A lone arginine stands out among the valines, serines and other mostly uncharged residues of a largely helical patch on the anti-sigma factor antagonist from Lentzea. That protein is the target, and the binder is a nanobody (VHH). All structures and binding outcomes here are computer predictions, not measurements.

Target sequence: MLVVTTAESSGVSTVLTVAGVLDTDGAERLLSRIDRLLGQGRRRLVLDLDGVEFCDSSGVSALVRGHARASAAAGGLRIAAASPQVLKVLKISGLARMFGLKSTVDKLASANTVRS

Starting nanobody: QVQLVESGGGLVQAGGSLRLSCAASGRTFDLLRMGWYRQAPGKQRELVAAILLGGTTQYGDFVKGRFTISRGNAKNTVYLQMNSLSVEDTAVYYCAAITIADFFRNGLGGDIFSYWGQGTQVTVSS

Predicted complex (target, then binder):
Amino acid sequence: MLVVTTAESSGVSTVLTVAGVLDTDGAERLLSRIDRLLGQGRRRLVLDLDGVEFCDSSGVSALVRGHARASAAAGGLRIAAASPQVLKVLKISGLARMFGLKSTVDKLASANTVRS
Amino acid sequence: QVQLVESGGGLVQAGGSLRLSCAASGRTFDLLRMGWYRQAPGKQRELVAAILLGGTTQYGDFVKGRFTISRGNAKNTVYLQMNSLSVEDTAVYYCAAITIADFFRNGLGGDIFSYWGQGTQVTVSS
């Protein structure tokens, strides 16, 4: 079960503290909360994912979609903290930079050939 | 599931430019990576350029700043601007892509791309 708690930081950003499982159901809950915040004019969002114990492809897709929605609202979404599992998933997927996390070396550069 | 269609190839004189386009259709939800590969006769397919959903780009060493990959924000389209072309750039150019879901399904040590276009010929004459 995913739990999302919100708090304002400095009056410019809204912090979402997220705990639990980012699966299909968790993804829906997170996106619903993001949509609600955007509708309230709170469009600069910061996620604290240190409490997320598991994140699958649905969870990753929800993070990407939430980022796109906040950007479309002339705001943004970044991740301030992530559990080891979430950080690994984002780094391996090549998405860490998109969320303002320290990126890994470009893995595509280390693979100089593609098997067809 | 996902279809990729390349366009913009053709014949060009050395020193010239071409712009390749690739449009994705079908199940294109959350395309994670898109890229361009090329294959000349008798050679292995090699990376030209790739772009990740987050905007990070990667280029093959032979590009040497001559090519630029870009991606539409809300579109499932990738472009390759190719400048200062030489005869060594003659090849079939392929568009490639993978979705977030397929990336996780295929595992991290498997194929980097799951979808490939039919290819478009680029021929550079001297």
């Amino acid at each position: 079960m995913l739990v999302v708690t919100t708090a304002e930081s400095s009056g410019v950003s809204t912090v979402l503290t997220v705990a639990g499982v980012l699966d299909t159901d968790g993804a829906e809950r997170l996106l619903s909360r993001i949509d609600r915040l955007l509708g309230q004019g709170r469009r600069r969002l910061v996620l604290d994912l240190d409490g997320v114990e598991f994140c699958d492809s649905s969870g990753v897709s929800a993070l990407v979609r939430g980022h796109a929605r906040a950007s479309a609202a002339a705001g943004g979404l970044r991740i301030a903290a992530a559990s080891p599992q979430v950080l690994k998933v984002l780094k391996i997927s090549g998405l860490a930079r998109m969320f303002g996390l320290k990126s890994t070396v470009d893995k595509l550069a280390s693979a100089n050939t593609v098997r067809s | 599931q996902v279809q990729l269609v390349e366009s913009g190839g053709g014949l060009v004189q050395a020193g010239g430019s071409l712009r390749l386009s690739c449009a994705a259709s079908g199940r294109t939800f959350d395309l994670l990576r898109m890229g361009w590969y090329r294959q000349a006769p008798g050679k292995q397919r090699e990376l030209v350029a790739a772009i990740l959903l987050g905007g990070t780009t990667q280029y093959g060493d032979f590009v040497k700043g001559r090519f630029t990959i870009s991606r539409g924000n809300a579109k499932n389209t990738v472009y390759l601007q190719m400048n200062s072309l030489s005869v060594e750039d003659t090849a079939v150019y392929y568009c490639a892509a993978i979705t977030i879901a397929d990336f996780f399904r295929n595992g991290l040590g498997g194929d980097i791309f799951s979808y490939w276009g039919q290819g478009t010929q680029v021929t550079v004459s001297s």

Numbering is sequential along each chain, with no antibody scheme. Each candidate is made from, and compared with, the baseline, meaning the best design so far.

## Position 110

Binder Gly110, in CDR3, has no steady contact with the target. Does the p.Gly110Leu candidate lose affinity?

No, it gains predicted affinity and becomes the baseline. Leu110 grazes target Ile92, and the pose shifts, bringing binder Leu32 against target Ser93 and binder Phe104 against target Asp56. The benefit may owe more to this reseating than to the leucine's own light contact.

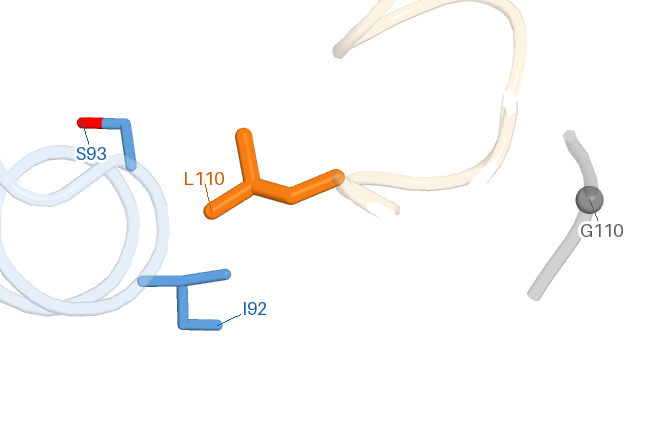
The p.Gly110Leu site near target Ile92 and Ser93, with the old binder laid onto the new pose, the old residue gray, the new one orange and the target's residues blue. Dashes in these pictures mark polar contacts in a single prediction; the discussion ignores those that don't recur across predictions.

## Position 32

In CDR1, binder Leu32 rests against target Ser93 and Leu95. Binding-wise, is p.Leu32Ser one to keep or toss?

Toss; predicted binding worsens sharply. The nanobody can no longer be placed reliably on the target. Serine is short and polar, and probably cannot cover target Leu95 as the leucine does.

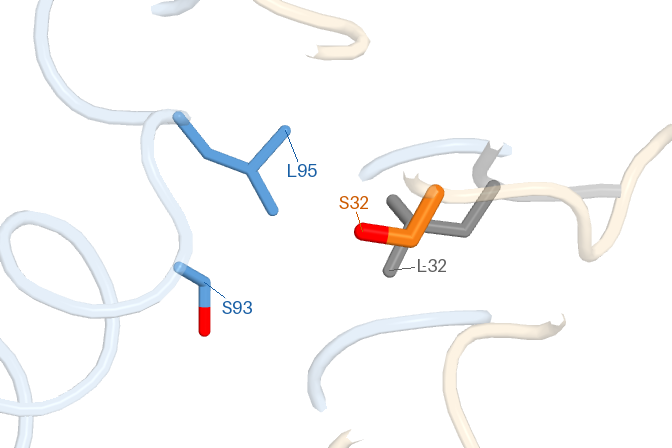
The p.Leu32Ser substitution beside target Ser93 and Leu95.

## Position 53

Binder Leu53, in CDR2, lies against target Val64 and Leu95. What effect does p.Leu53Gly have on affinity?

Predicted affinity decreases greatly, and no dependable pose emerges. Glycine removes the side chain altogether, which likely leaves these hydrophobic target residues uncovered and may loosen the loop.

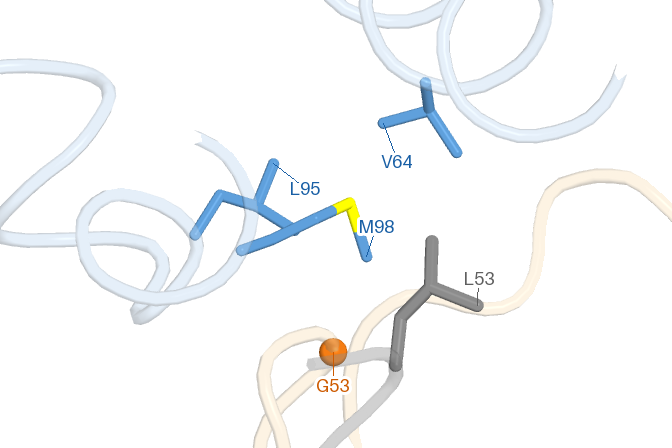
The p.Leu53Gly substitution with target Val64, Leu95 and Met98.

## Position 100

Binder Ile100, in CDR3, sits on a helical face formed by target Ser57, Val60 and Val64. Does p.Ile100Leu cost affinity?

Yes, predicted affinity is lost, and the baseline stands. Leu100 keeps target Val60 and picks up Ser61, but gives up Ser57 and Val64. The two side chains are isomers, so shape is the likely cause: isoleucine's branch near the backbone seems to fit this helix better.

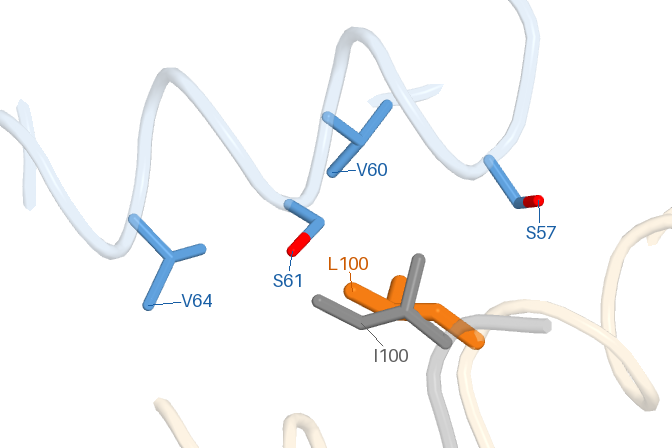
The p.Ile100Leu substitution with target Ser57, Val60, Ser61 and Val64.

## Position 53 again

The p.Leu53Ile substitution moves the branch point of the binder side chain that meets target Val64 and Leu95. Keep or toss?

Keep; modelled binding improves, and Ile53 enters the baseline. It only brushes target Val64 and Leu95, while binder Leu108 gains contact with target Val89. A small adjustment across the interface may outweigh the looser local fit.

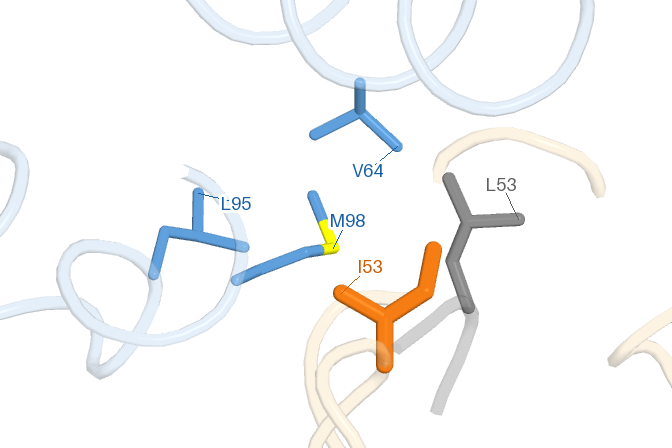
The p.Leu53Ile substitution near target Val64, Leu95 and Met98.

## Positions 33 and 110

Binder Arg33, in CDR1, has no lasting target contact, while binder Leu110 skims target Ile92 and Ser93. How does p.Arg33Phe/p.Leu110Val affect affinity?

Computed affinity falls steeply, with no trustworthy pose, and neither substitution is kept. Exchanging a charge for an aromatic ring may disturb the neighboring loops, or valine may constrain CDR3 unfavorably. The two effects cannot be separated.

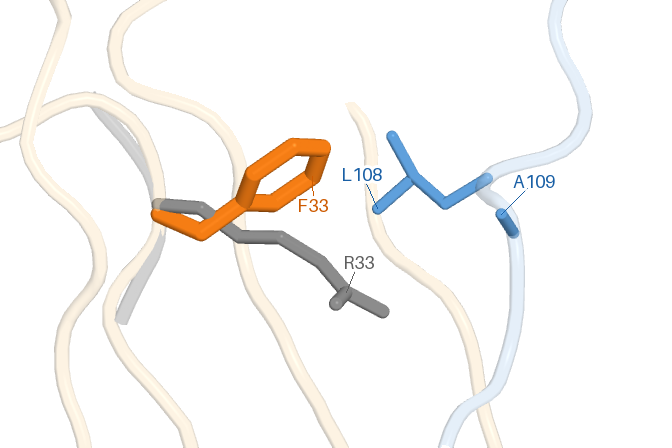
The p.Arg33Phe substitution near target Leu108 and Ala109, with the candidate laid onto the earlier design's pose.

## Positions 56 and 113

Neither binder Thr56, in CDR2, nor binder Phe113, in CDR3, touches the target consistently. Does the p.Thr56Asn/p.Phe113Leu candidate lose affinity?

Yes, it is predicted to, so the baseline is unchanged. Asn56 makes glancing contact with target Gly94 and Arg97, and binder Leu113 finds no steady partner. These contacts do not explain the loss.

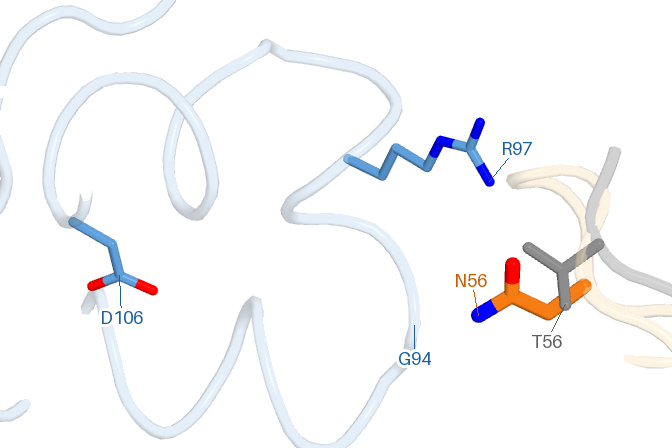
The p.Thr56Asn substitution with target Gly94, Arg97 and Asp106.

## Positions 30 and 108

Binder Asp30, in CDR1, hydrogen-bonds to target Ser61, and binder Leu108, in CDR3, leans on target Val89 and Ile92. Should p.Asp30Ser/p.Leu108Arg be kept or tossed?

Tossed; binding is expected to be far worse, and the nanobody's placement becomes uncertain. Serine may be too short to preserve the hydrogen bond, while arginine brings a charge to a hydrophobic surface. Either or both could be responsible.

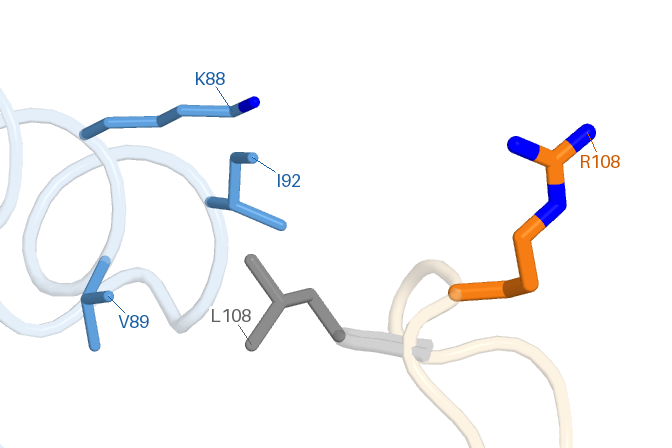
The p.Leu108Arg substitution near target Lys88, Val89 and Ile92, with the candidate laid onto the earlier design's pose.

## Positions 33 and 112

Binder Arg33 and the CDR3 residue Ile112 both lack a steady partner on the target. What does p.Arg33Leu/p.Ile112Val do to affinity?

Predicted affinity decreases, and the pair is dropped. Binder Leu33 now presses against the target's Leu108, and binder Val112 grazes the target's Asn112, so added contact is no guarantee of improvement. Both candidates that replace Arg33 fare worse, hinting at a supporting role, though neither changes it alone.

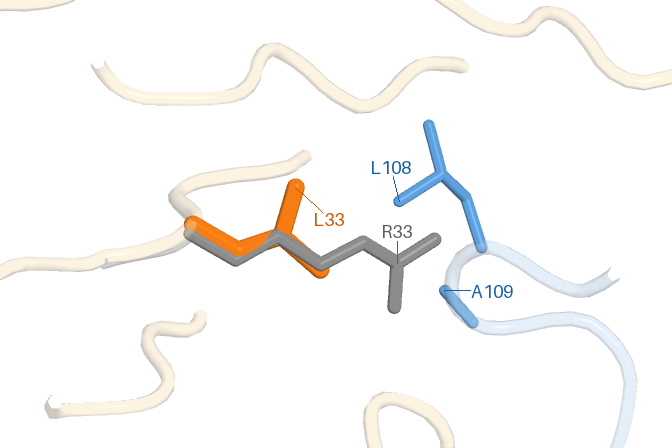
The p.Arg33Leu substitution beside target Leu108 and Ala109.

## Positions 56 and 109

Binder Thr56, in CDR2, and Gly109, in CDR3, make no persistent target contact. Does p.Thr56Gly/p.Gly109Arg give up affinity?

No, modelled affinity rises, and both substitutions join the baseline. Neither new residue engages the target steadily, but the pose shifts and binder Leu108 loses its contact with target Val89. The contacts leave the gain unexplained; altered flexibility in either loop is one possibility.

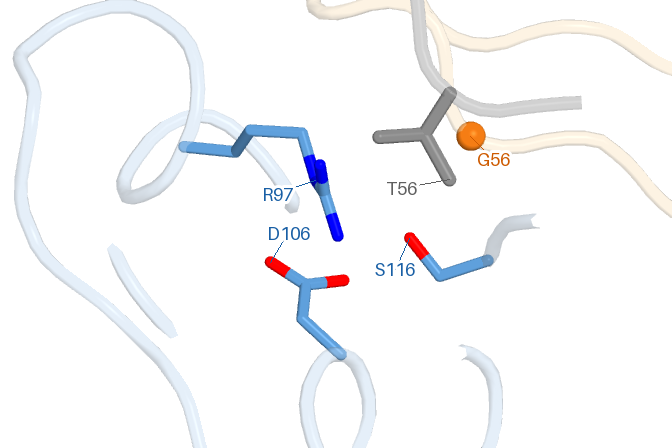
The p.Thr56Gly substitution with target Arg97, Asp106 and Ser116.

## Position 57

Binder Thr57, in CDR2, has no regular contact with the target. For binding, is p.Thr57Tyr a keep or a toss?

Either. Predicted binding is about the same, and the baseline retains threonine. The pose shifts and binder Ile53 settles against target Met98, but the tyrosine itself finds no stable partner, which may be why its ring adds nothing discernible.

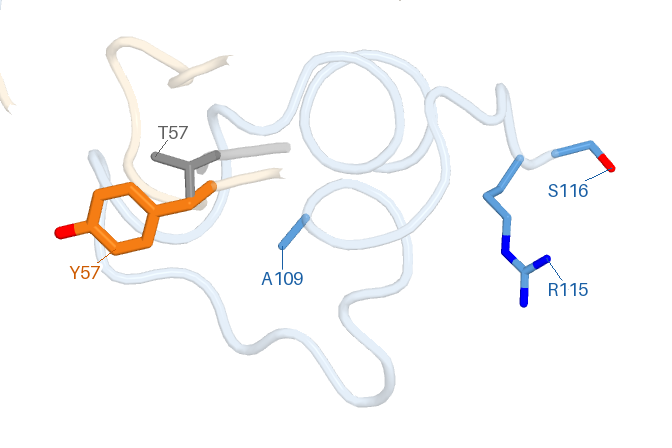
The p.Thr57Tyr substitution with target Ala109, Arg115 and Ser116.

## Positions 53 and 100

In this baseline, binder Ile53 lightly touches target Val64, Leu95 and Met98, and binder Ile100 rests on target Ser57, Val60 and Ser61. How does affinity respond to p.Ile53Arg/p.Ile100Tyr?

Predicted affinity drops heavily, no reliable complex is modelled, and the candidate is set aside. Arginine would put a charge among hydrophobic side chains, and tyrosine may be too bulky against the helix. Their shares of the loss are unknown.

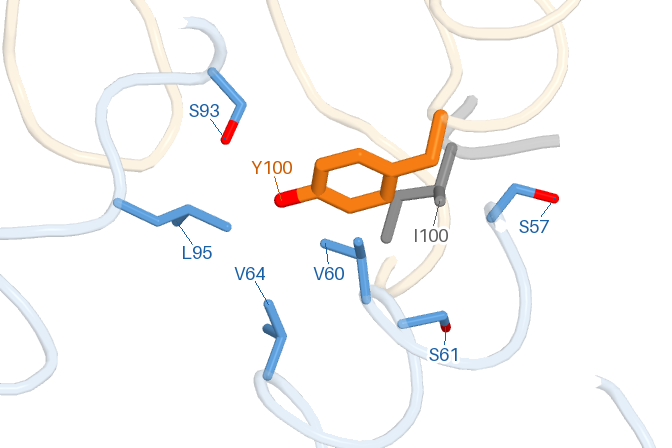
The p.Ile100Tyr substitution with target Ser57, Val60, Ser61, Val64, Ser93 and Leu95.

## Positions 54 and 108

Binder Gly54, in CDR2, just reaches target Gly94 and Met98, and binder Leu108 lies on target Ile92. Does the p.Gly54Val/p.Leu108Ile candidate lose affinity?

Yes, computed affinity declines, and the baseline holds. Val54 sits more firmly against target Met98 and Ile108 still meets target Ile92, so the contacts offer no clear cause. Both new residues branch close to the backbone, which could strain either loop.

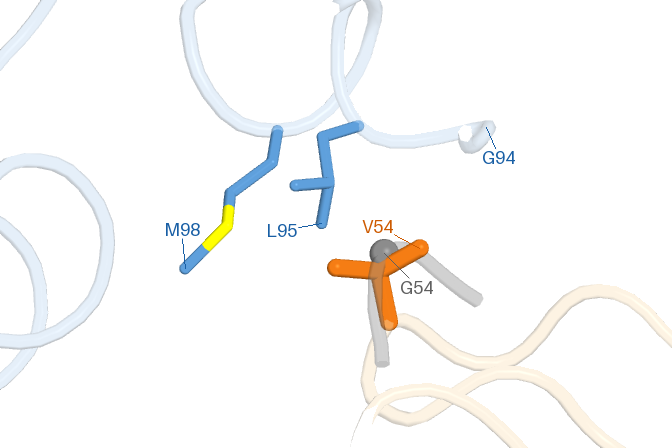
The p.Gly54Val substitution beside target Gly94, Leu95 and Met98.

## Positions 53 and 58

Binder Ile53 still only skims target Val64, Leu95 and Met98, while Gln58, also in CDR2, has no steady target contact. Keep or toss p.Ile53Leu/p.Gln58Asn?

Keep; predicted binding improves, making this the baseline. The restored Leu53 nestles against target Val64 and Leu95, and Asn58 forms no lasting contact. Closer packing may help in the shifted pose, but isoleucine outranks leucine in the earlier background, so the gain could also come from Asn58.

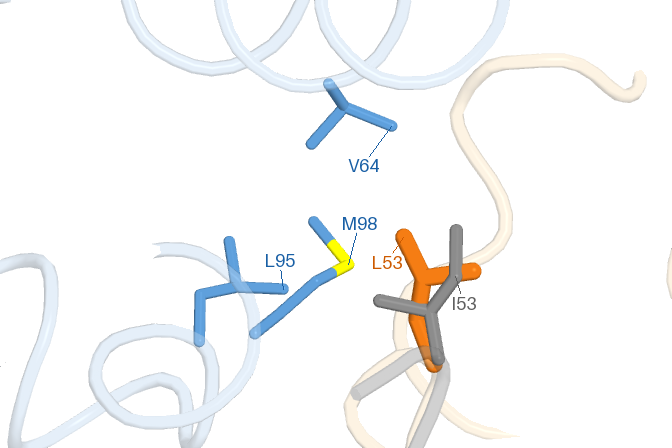
The p.Ile53Leu substitution with target Val64, Leu95 and Met98.

## Position 100 again

Binder Ile100 continues to cover target Ser57, Val60 and Ser61. What is the effect of p.Ile100His on affinity?

Expected affinity decreases greatly, so isoleucine stays. The candidate has no convincing bound pose. A flat, polar imidazole is probably a poor match for the surface around target Val60, where even leucine falls short.

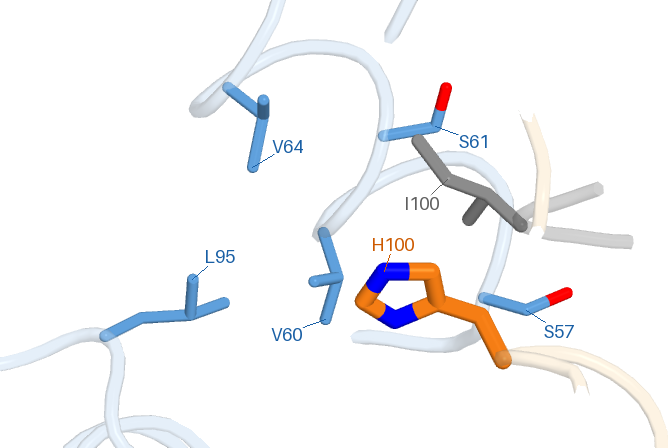
The p.Ile100His substitution with target Ser57, Val60, Ser61, Val64 and Leu95.

## Position 104

Binder Phe104, in CDR3, spans target Asp56, Ser57, Val60 and Val89. Does p.Phe104Leu lose affinity for the target?

Yes, the predicted loss is large, and phenylalanine is retained. Leu104 still meets target Asp56, Ser57 and Val89 but no longer reaches Val60. Hydrophobicity alone seems insufficient here, and the ring's length and breadth are likely needed to fill the space between the valines.

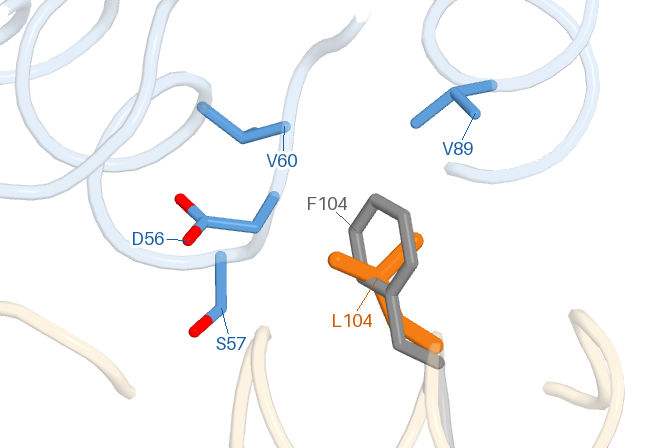
The p.Phe104Leu substitution with target Asp56, Ser57, Val60 and Val89, the old binder laid onto the new pose.

## Which design ranks highest?

The best carries p.Thr56Gly/p.Gln58Asn/p.Gly109Arg/p.Gly110Leu, with position 53 back at its starting leucine. Its predicted binding is far better than that of the starting nanobody, and its interface is modelled with confidence.

Final nanobody: QVQLVESGGGLVQAGGSLRLSCAASGRTFDLLRMGWYRQAPGKQRELVAAILLGGGTNYGDFVKGRFTISRGNAKNTVYLQMNSLSVEDTAVYYCAAITIADFFRNGLRLDIFSYWGQGTQVTVSS

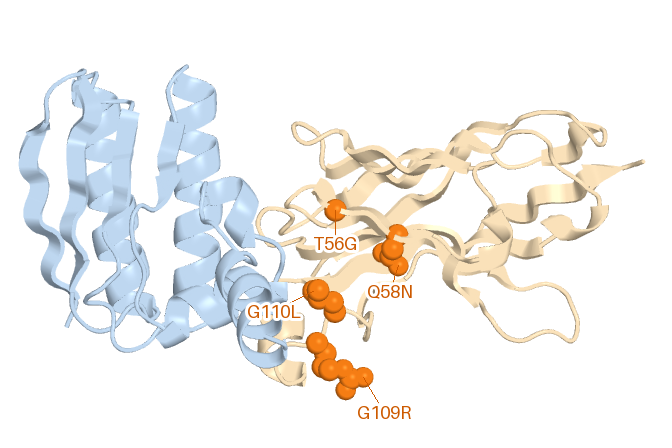
The whole final complex, with the target pale blue, the binder pale orange and the side chains that differ from the start as orange spheres.

## What does this target want from a binder?

The predictions favor closely fitted hydrophobic side chains on the target's helices. In CDR3, that means an aromatic Phe104 reaching target Val60 and Val89, and a compact, branched Ile100 on target Ser57, Val60 and Ser61. Binder Phe103 and Leu108 cover target Ile92. From CDR1 and CDR2, Leu32 and an aliphatic residue at position 53 converge on target Leu95, with the choice of leucine or isoleucine at 53 possibly depending on the rest of the design.

Binder Asp30 supplies a hydrogen bond to target Ser61, and binder Phe29 lies against the site's arginine, target Arg65, although neither is tested alone. Outside this core, the predictions favor Leu110 over glycine, and Gly56 together with Arg109, perhaps for the way they seat the loops.

The predictions argue against small or polar replacements at binder positions 32 and 53, a different shape at 100, and a smaller side chain at 104. Charges at 53 or 108, valine at 54 and the removal of Arg33 also look unfavorable, though that evidence comes only from paired substitutions.